# A nanobody on the helical face of a HEPN domain

The surface covered by this nanobody was a largely helical face of a HEPN domain-containing protein from Candidatus Woesearchaeota. It presented a tryptophan and tyrosines among aliphatic side chains, with polar and charged groups nearby. All structures and binding effects described here were predicted by computation, and none was measured in a laboratory.

Target sequence: MLRAEKDLNDKDFLWATVAIYYSEYYALYSFLQRIGVKCENHACSILATTLLLGEDKTKTINQHKGKRIDAQYYMKVGQENKVRLMLQEAKAFVSNFDELISNLSDKDIICYRESIFKER

Starting nanobody: QVQLVESGGGLVQAGGSLRLSCAASGSTSIMAMMGWYRQAPGKQRDFLAVIMPDGGTEYADSVKGRFTISRDNAKNTAYLQMNSLKVEDTAVYYCAANEDLLDLSPYWGQGTQVTVSS

Co-folded model of the target and the binder:
């Protein structure tokens, strides 16, 4: 049974996880840049986006940001499938933020800026 | 076609330092992600460090505090400063890079040998 294999290659997973996370982060940060919100770190950026767009919009990046995976949790059979799922999630996340940014009006931007100012 | 060329390897005594360079050529844009791996004889290739264009970094636990990755975006080049070298750091060091973060197939350099003698 392929699930019985325990020979995990966590090196490739680490590279993929970092690349996937940063693809999501840059898409999220592009939204914040478009509306004129500046954050000093990744946690601030994700929190600000959560406050403006809701937890469902940042669930994926939060899962990927905090994921630390040691060799015990990665089975060789499951690693490729996990990476493919994460990649699919990242492509959807980036696409959703690109669409959001492309559809922003000046009115939308003003509303978002007022919303984040209130939450301070 | 992107090509990665490592340099700076050599022979060094334990406790010493080396600085590796990896120059990316053949691309019209800077690399989205650059990093270093190493492979000792008879072992699997090990991740060491990765750096993003904005300076974000990740390190393997085995080299934290001893190795520092950096990059010069204008030269499309990454560097690995290796301090407090140990005999177990002896390996071929490989550069890796992606142009697109969502393309998970990195380019690889040909490697540079680092030998740490006691």
């Amino acid at each position: 049974m392929l699930r019985a294999e325990k020979d995990l290659n966590d090196k490739d997973f680490l590279w993929a996880t970092v690349a996937i996370y940063y693809s999501e982060y840059y898409a999220l940060y592009s939204f914040l840049q478009r509306i004129g919100v500046k954050c000093e770190n990744h946690a601030c950026s994700i929190l600000a986006t959560t406050l403006l767009l809701g937890e469902d919009k940042t669930k994926t990046i939060n899962q990927h940001k905090g994921k630390r995976i040691d060799a015990q949790y990665y089975m060789k059979v499951g690693q490729e499938n996990k990476v493919r799922l994460m990649l699919q999630e990242a492509k959807a996340f980036v696409s959703n933020f690109d669409e959001l940014i492309s559809n922003l009006s000046d009115k939308d931007i003003i509303c978002y800026r007022e919303s984040i100012f209130k939450e301070r | 076609q992107v090509q990665l060329v490592e340099s700076g390897g050599g022979l060094v005594q334990a406790g010493g330092s080396l600085r590796l360079s990896c120059a990316a050529s053949g691309s019209t844009s800077i690399m989205a992600m650059m990093g270093w791996y190493r492979q000792a004889p008879g072992k699997q290739r090990d991740f060491l460090a990765v750096i993003m264009p904005d300076g974000g970094t990740e390190y393997a636990d085995s080299v934290k505090g001893r190795f520092t990755i950096s990059r010069d975006n204008a030269k499309n080049t990454a560097y690995l400063q290796m301090n407090s070298l140990k005999v177990e750091d002896t390996a071929v060091y490989y550069c890796a890079a992606n142009e697109d973060l969502l393309d998970l197939s990195p380019y690889w350099g040909q490697g540079t040998q680092v030998t740490v003698s006691s």

Residues are numbered sequentially along each chain, without an antibody numbering scheme. In the starting complex, target W15 was surrounded by binder M33 from CDR1, Y37 from the framework, V50 from CDR2, and A96, N98 and P106 from CDR3. Farther along the helix, target Y22 and Y26 met CDR2 and CDR3, while binder L102 and L104 reached target L87. Each step made one mutation in the running best, the design with the most favorable prediction up to that point.

## CDR2 beside target Y22 and H42

When G56D was introduced into the starting nanobody, predicted binding was essentially unchanged. The CDR2 glycine had only grazed target Y22, whereas aspartate lay against that ring and formed hydrogen bonds with target Y22 and H42. The cost of stripping water from a carboxylate may have offset the new bonds. The starting design remained the running best.

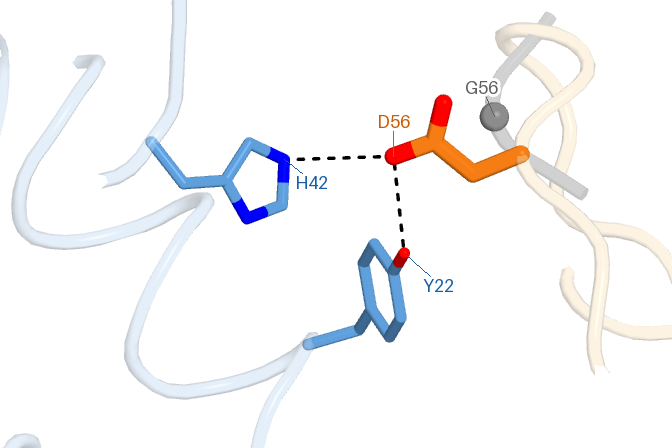
G56D is shown with target Y22 and H42, with the old side chain in gray, the new one in orange and target residues in blue. In every panel, a dashed line is a polar contact in that particular model; only those that persist from model to model count as bonds in the text.

## CDR1 and CDR3 along the helix from target W15 to Y26

M33A was assessed next, and the binder was predicted to perform like the running best. Methionine had reached from CDR1 across target W15, V18 and A19, while alanine touched only W15. Binder N98 and P106 lost their packing against that tryptophan, but binder M52 gained target V18, and binder L102 gained target I20 and A90. These changes may have balanced, and the mutation was not kept.

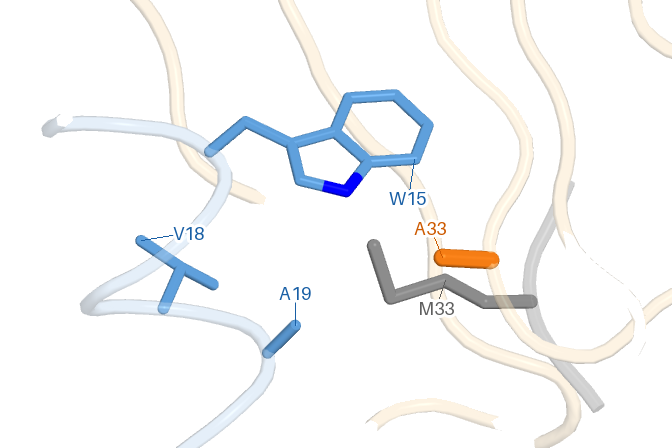
M33A is shown with target W15, V18 and A19.

What M33L produced was weaker predicted binding. Leucine held on to target W15 and A19 but lost V18, and the nanobody shifted. Although similar to methionine in size and hydrophobicity, leucine is branched and may have been less able to follow the helix surface.

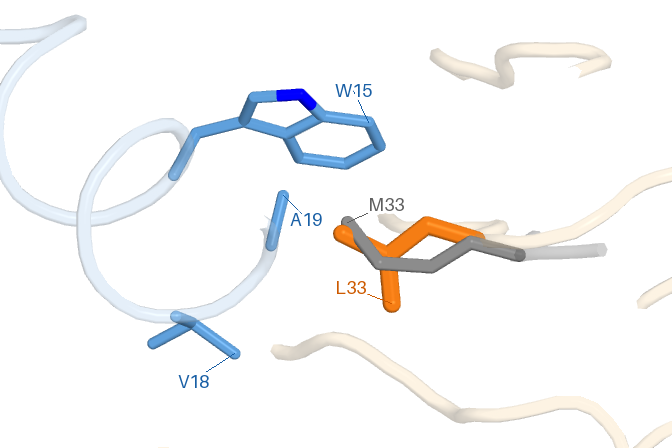
M33L is shown beside target W15, V18 and A19.

Computed binding after G35A was weaker. This CDR1 glycine had made only glancing contact with target W15. The added methyl group pressed against the ring, but the binder moved, its Y37 and V50 lost target W15, and its E58 lost target V18. The space left by glycine probably helped the tryptophan settle among its other partners.

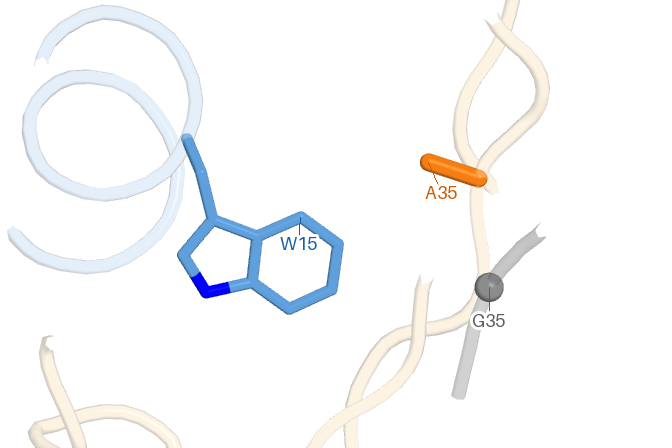
G35A is shown with target W15.

The L101E variant was predicted to bind the target less well. In CDR3, leucine had covered target A19, Y22, S23 and Y26, of which glutamate retained only S23 and Y26. Neighboring binder L102 also lost target L87. A charged group was presumably a poor match for this mostly nonpolar patch.

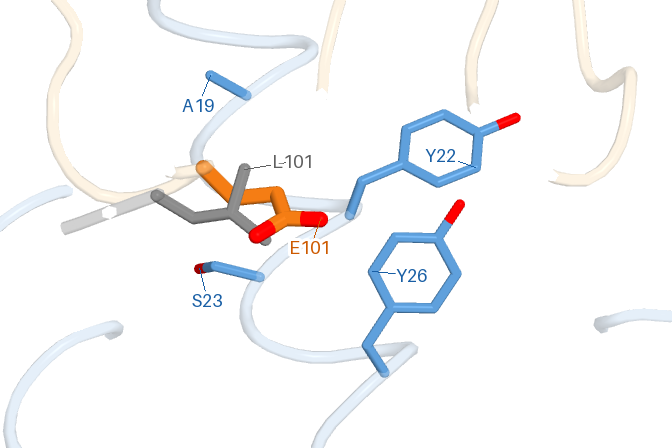
L101E is shown with target A19, Y22, S23 and Y26.

When G35D was introduced into the running best, predicted binding was greatly weakened. No reliable arrangement of the complex emerged, so there were no new contacts to inspect. A plausible cause was the placement of both bulk and charge where glycine had just brushed target W15.

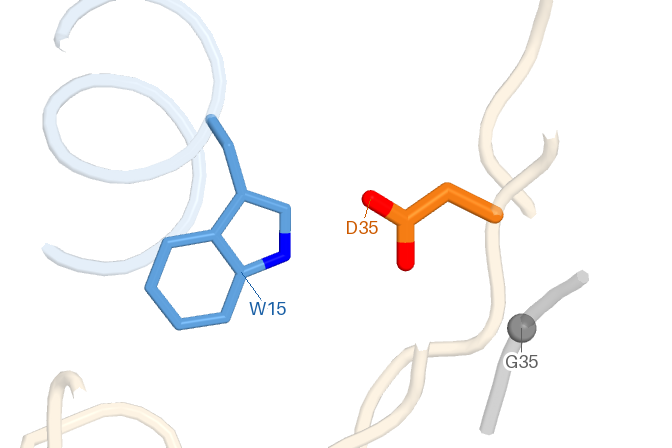
G35D is shown beside target W15.

On assessment, the G35Y binder was predicted to underperform the running best. Tyrosine replaced glycine's faint contact with packing against target W15 and A19, but the nanobody was displaced. Binder M33 left target W15, V18 and A19 for Y26, while framework Q44 and F47 picked up target M75 and Q72, respectively. The new contacts apparently did not repay the loss of the original fit.

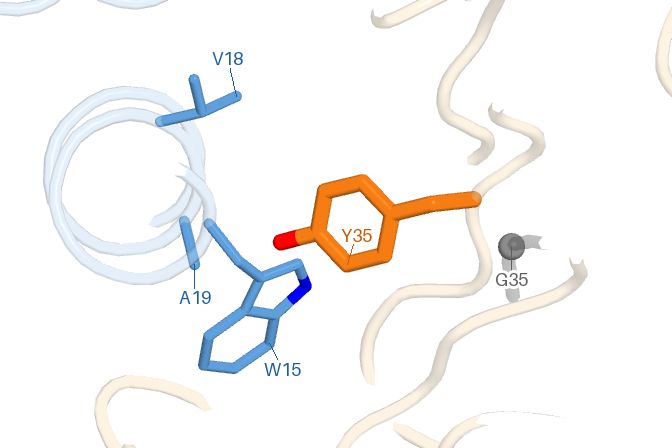
G35Y is shown with target W15, V18 and A19.

What G35W produced in the model was far weaker binding. The nanobody could not be placed on the target with confidence. An indole in place of glycine probably competed for the room that target W15 occupied.

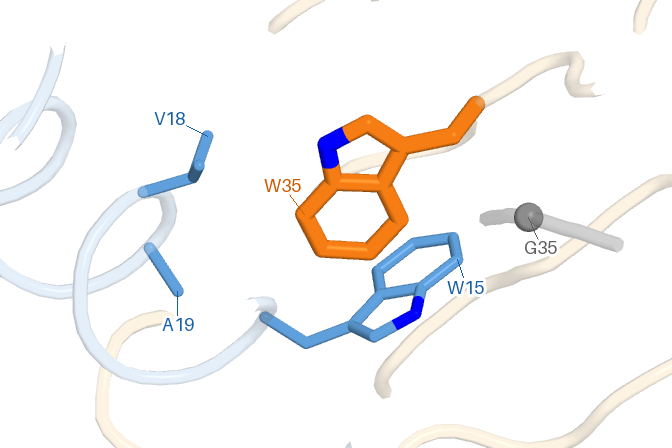
G35W is shown alongside target W15, V18 and A19.

Predicted binding after M33Y was much weaker. Tyrosine kept target W15 but gave up V18 and A19. Binder N98 and P106 lost target W15, and binder M52 gained target V18. Alanine had caused much the same changes without penalty, so these contacts did not explain the large drop. The rigid ring may have fitted poorly, and the extra binder L102 contacts seen with alanine were absent.

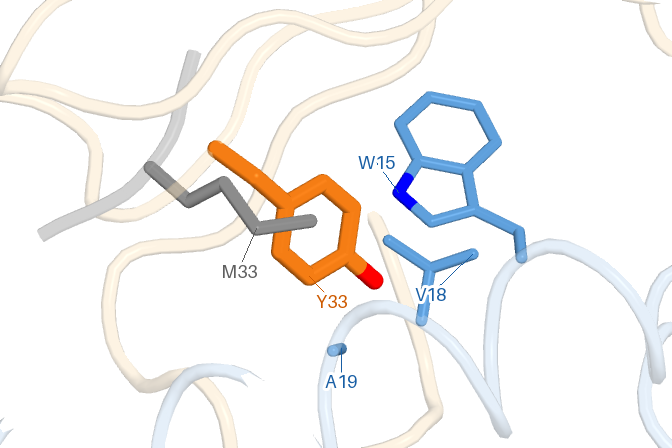
M33Y is shown with target W15, V18 and A19.

## The CDRs around target W15, V18 and Y22

The V50Y variant was predicted to bind the target better, and it became the running best. Valine in CDR2 had rested against target W15. Tyrosine instead lay on target V18 and reached target R68 and Q72 with hydrogen bonds. Binder N98 also gained a hydrogen bond to target W15, although binder E58 lost target V18. A ring tipped with a hydroxyl seemed to suit this boundary between nonpolar and polar surface.

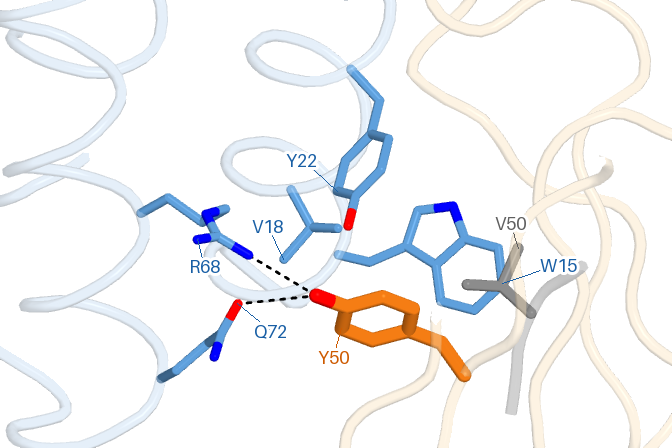
V50Y is shown with target W15, V18, Y22, R68 and Q72.

When A96W was introduced into the running best, now carrying Y50, modelled binding was weakened. Both the old and the new CDR3 side chain touched target W15, but with tryptophan present, binder N98 lost its hydrogen bond and its packing there. The larger residue appeared to crowd out a useful neighbor.

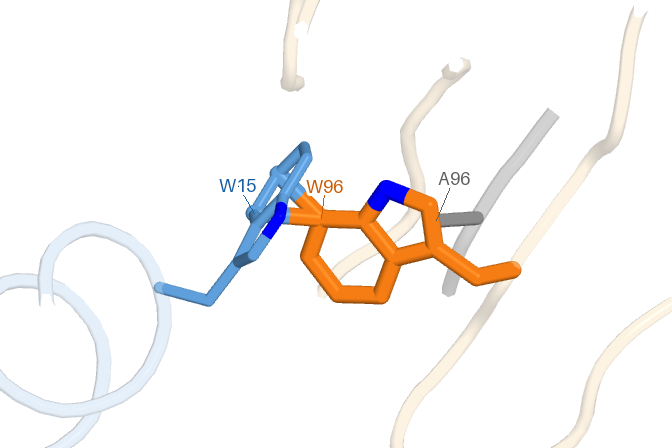
A96W is shown with target W15.

L101I was assessed, and the binder was predicted to fall far short of the running best. Isoleucine kept target Y22 and Y26 but lost A19 and S23, and the complex rearranged. Binder Y50 gained target W15, and binder E58 formed a hydrogen bond with target Y22 and a salt bridge with target R68. Meanwhile, binder N98 lost its hydrogen bond to target W15, and binder L104 lost target L8. Because leucine and isoleucine are isomers, the result pointed to shape, with branching next to the backbone probably preventing a close fit.

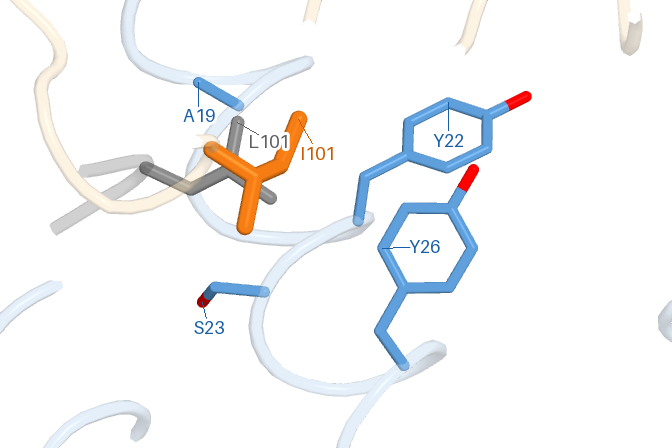
L101I is shown with target A19, Y22, S23 and Y26.

What Y50N produced was weaker computed binding. Asparagine only skimmed target V18, Y22 and Q72, without tyrosine's hydrogen bonds to target R68 and Q72. As the nanobody shifted, its F47 exchanged target L14 for Q72, its L104 reached target R84, and its S105 gained a backbone hydrogen bond with target R3. Binder P53 lost target Y26, and binder N98 lost its hydrogen bond to target W15. Polarity without the reach of the ring seemed insufficient.

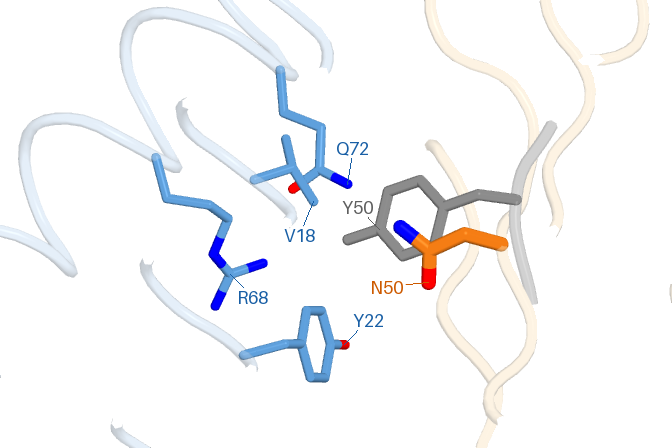
Y50N is shown with target V18, Y22, R68 and Q72.

Predicted binding after G35Y, this time alongside Y50, was far weaker. Tyrosine again pressed on target W15 where glycine had left room, and again the binder moved. Its F47 and Y50 gained contact with that tryptophan, but its A96 lost contact and its N98 lost the hydrogen bond. Binder D54 also stopped packing against target Y26. The change in CDR2 had evidently not made space for a ring here.

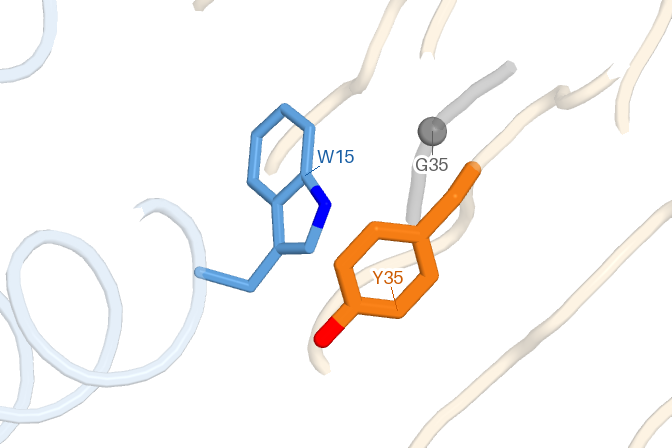
G35Y is shown beside target W15.

## CDR2 over target Y22, Y26 and H42

The M52L variant was expected from the model to bind less well than the running best. Leucine lay against target Y22 just as methionine had, and the only contact lost was elsewhere, between binder L104 and target A16. Methionine's flexibility may have mattered, but the local contacts offered no clear explanation.

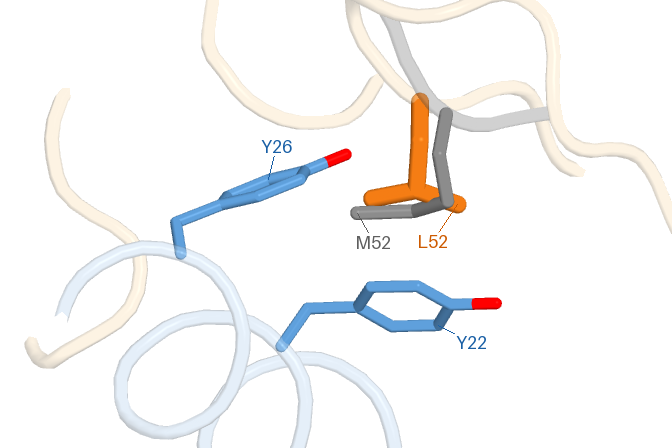
M52L is shown with target Y22 and Y26.

When G56D was introduced into the running best containing Y50, predicted binding improved, and the mutation was carried forward. Glycine had no persistent target contact in this background. Aspartate packed against target Y22 and formed hydrogen bonds with target Y22 and H42, both of which can donate to a carboxylate. The same contacts had brought no benefit in the first step, so they alone did not account for the gain. Binder Y50 may have seated CDR2 in a way that made them more valuable.

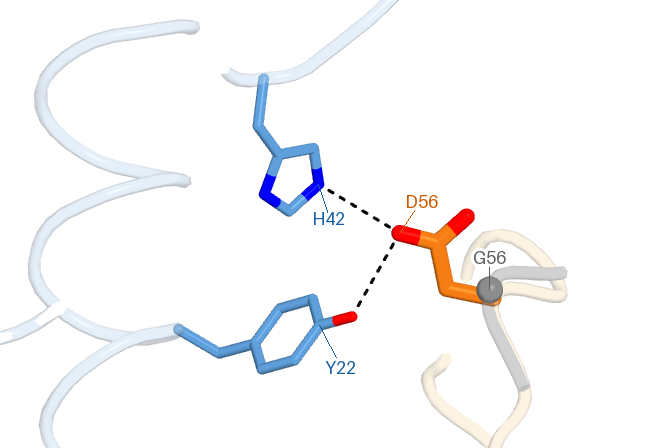
G56D is shown beside target Y22 and H42.

## CDR3 at target W15 and the target's amino terminus

Assessed against the running best with Y50 and D56, the N98H binder was predicted to underperform. Histidine preserved asparagine's hydrogen bond and packing with target W15, and added contact with target A19. Nothing in these contacts accounted for the decline, although the larger ring may have been a strained fit.

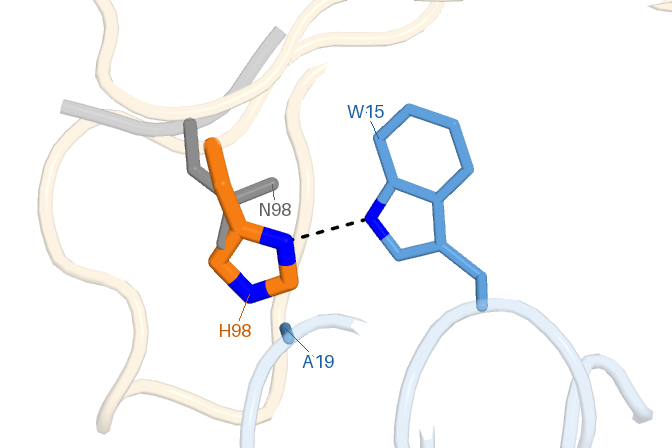
N98H is shown with target W15 and A19.

What N98S produced was essentially unaltered predicted binding. Serine kept the hydrogen bond to target W15 without packing against it, and binder L104 lost target L8. A small polar side chain therefore seemed sufficient, but with no advantage to serine, asparagine stayed.

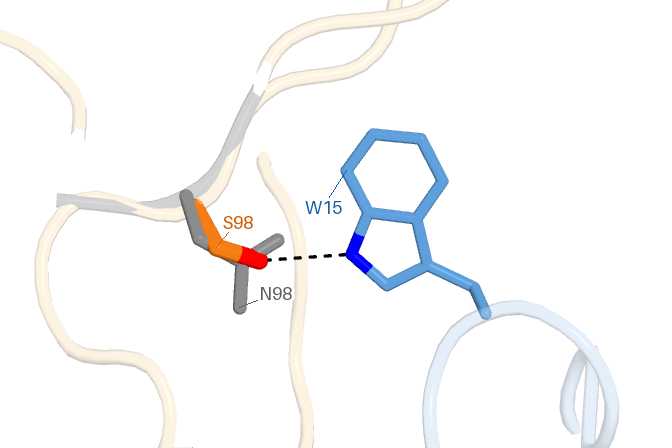
N98S is shown with target W15.

The S105D variant was predicted to bind about as well as the running best. Serine had touched target A4 and formed a hydrogen bond with its backbone, whereas aspartate found no lasting partner. The binder shifted, and its L104 lost target L8. These peripheral contacts apparently contributed little, and the mutation was not adopted.

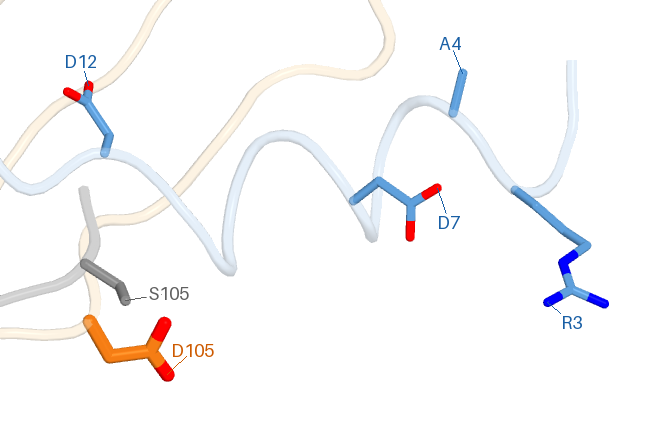
S105D is shown with target R3, A4, D7 and D12.

## The interface as a whole

The best design overall carried V50Y and G56D. It was predicted to bind far better than the starting nanobody, and its interface was modelled with confidence.

Final nanobody: QVQLVESGGGLVQAGGSLRLSCAASGSTSIMAMMGWYRQAPGKQRDFLAYIMPDGDTEYADSVKGRFTISRDNAKNTAYLQMNSLKVEDTAVYYCAANEDLLDLSPYWGQGTQVTVSS

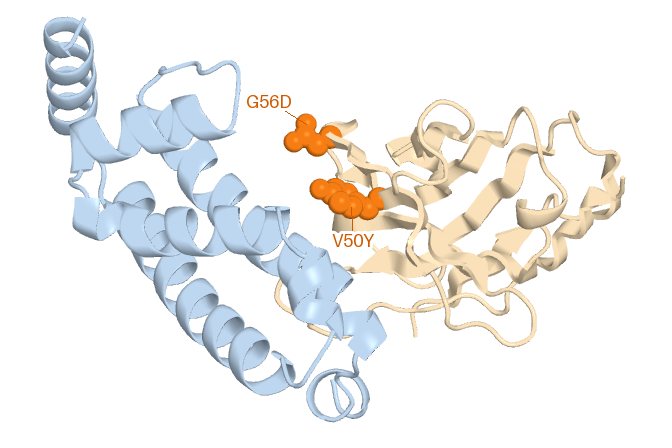
The final complex is shown with the target in pale blue, the binder in pale orange and the side chains changed by V50Y and G56D as orange spheres.

The predictions favored a binder that enclosed target W15 while leaving it room. Binder M33, Y37, A96, N98 and P106 formed the enclosure, and glycine at position 35 was preferred to every replacement tried, even alanine. Position 96 did better with alanine than tryptophan, and position 98 with a compact hydrogen-bonding residue, asparagine or serine. Position 33 accepted flexible methionine or small alanine, but fared worse with leucine and much worse with tyrosine.

Around target Y22 and Y26, the predictions favored binder L101 and M52, together with tyrosine at position 50 and, in its company, aspartate at position 56 to pair with target Y22 and H42. In the final complex, binder Y50 lay against target V18 and Y22 without its earlier hydrogen bonds to target R68 and Q72, so aromatic packing may have been its more durable contribution. Binder D54 bonded to target Y26, and binder L102 and L104 covered the surface around target I20 and L87, though these positions were never varied.

The changes to avoid, as far as the predictions went, were added bulk at binder positions 35, 96 and 98, negative charge at 35 or 101, and seemingly conservative hydrophobic swaps that altered branching at 33, 52 or 101.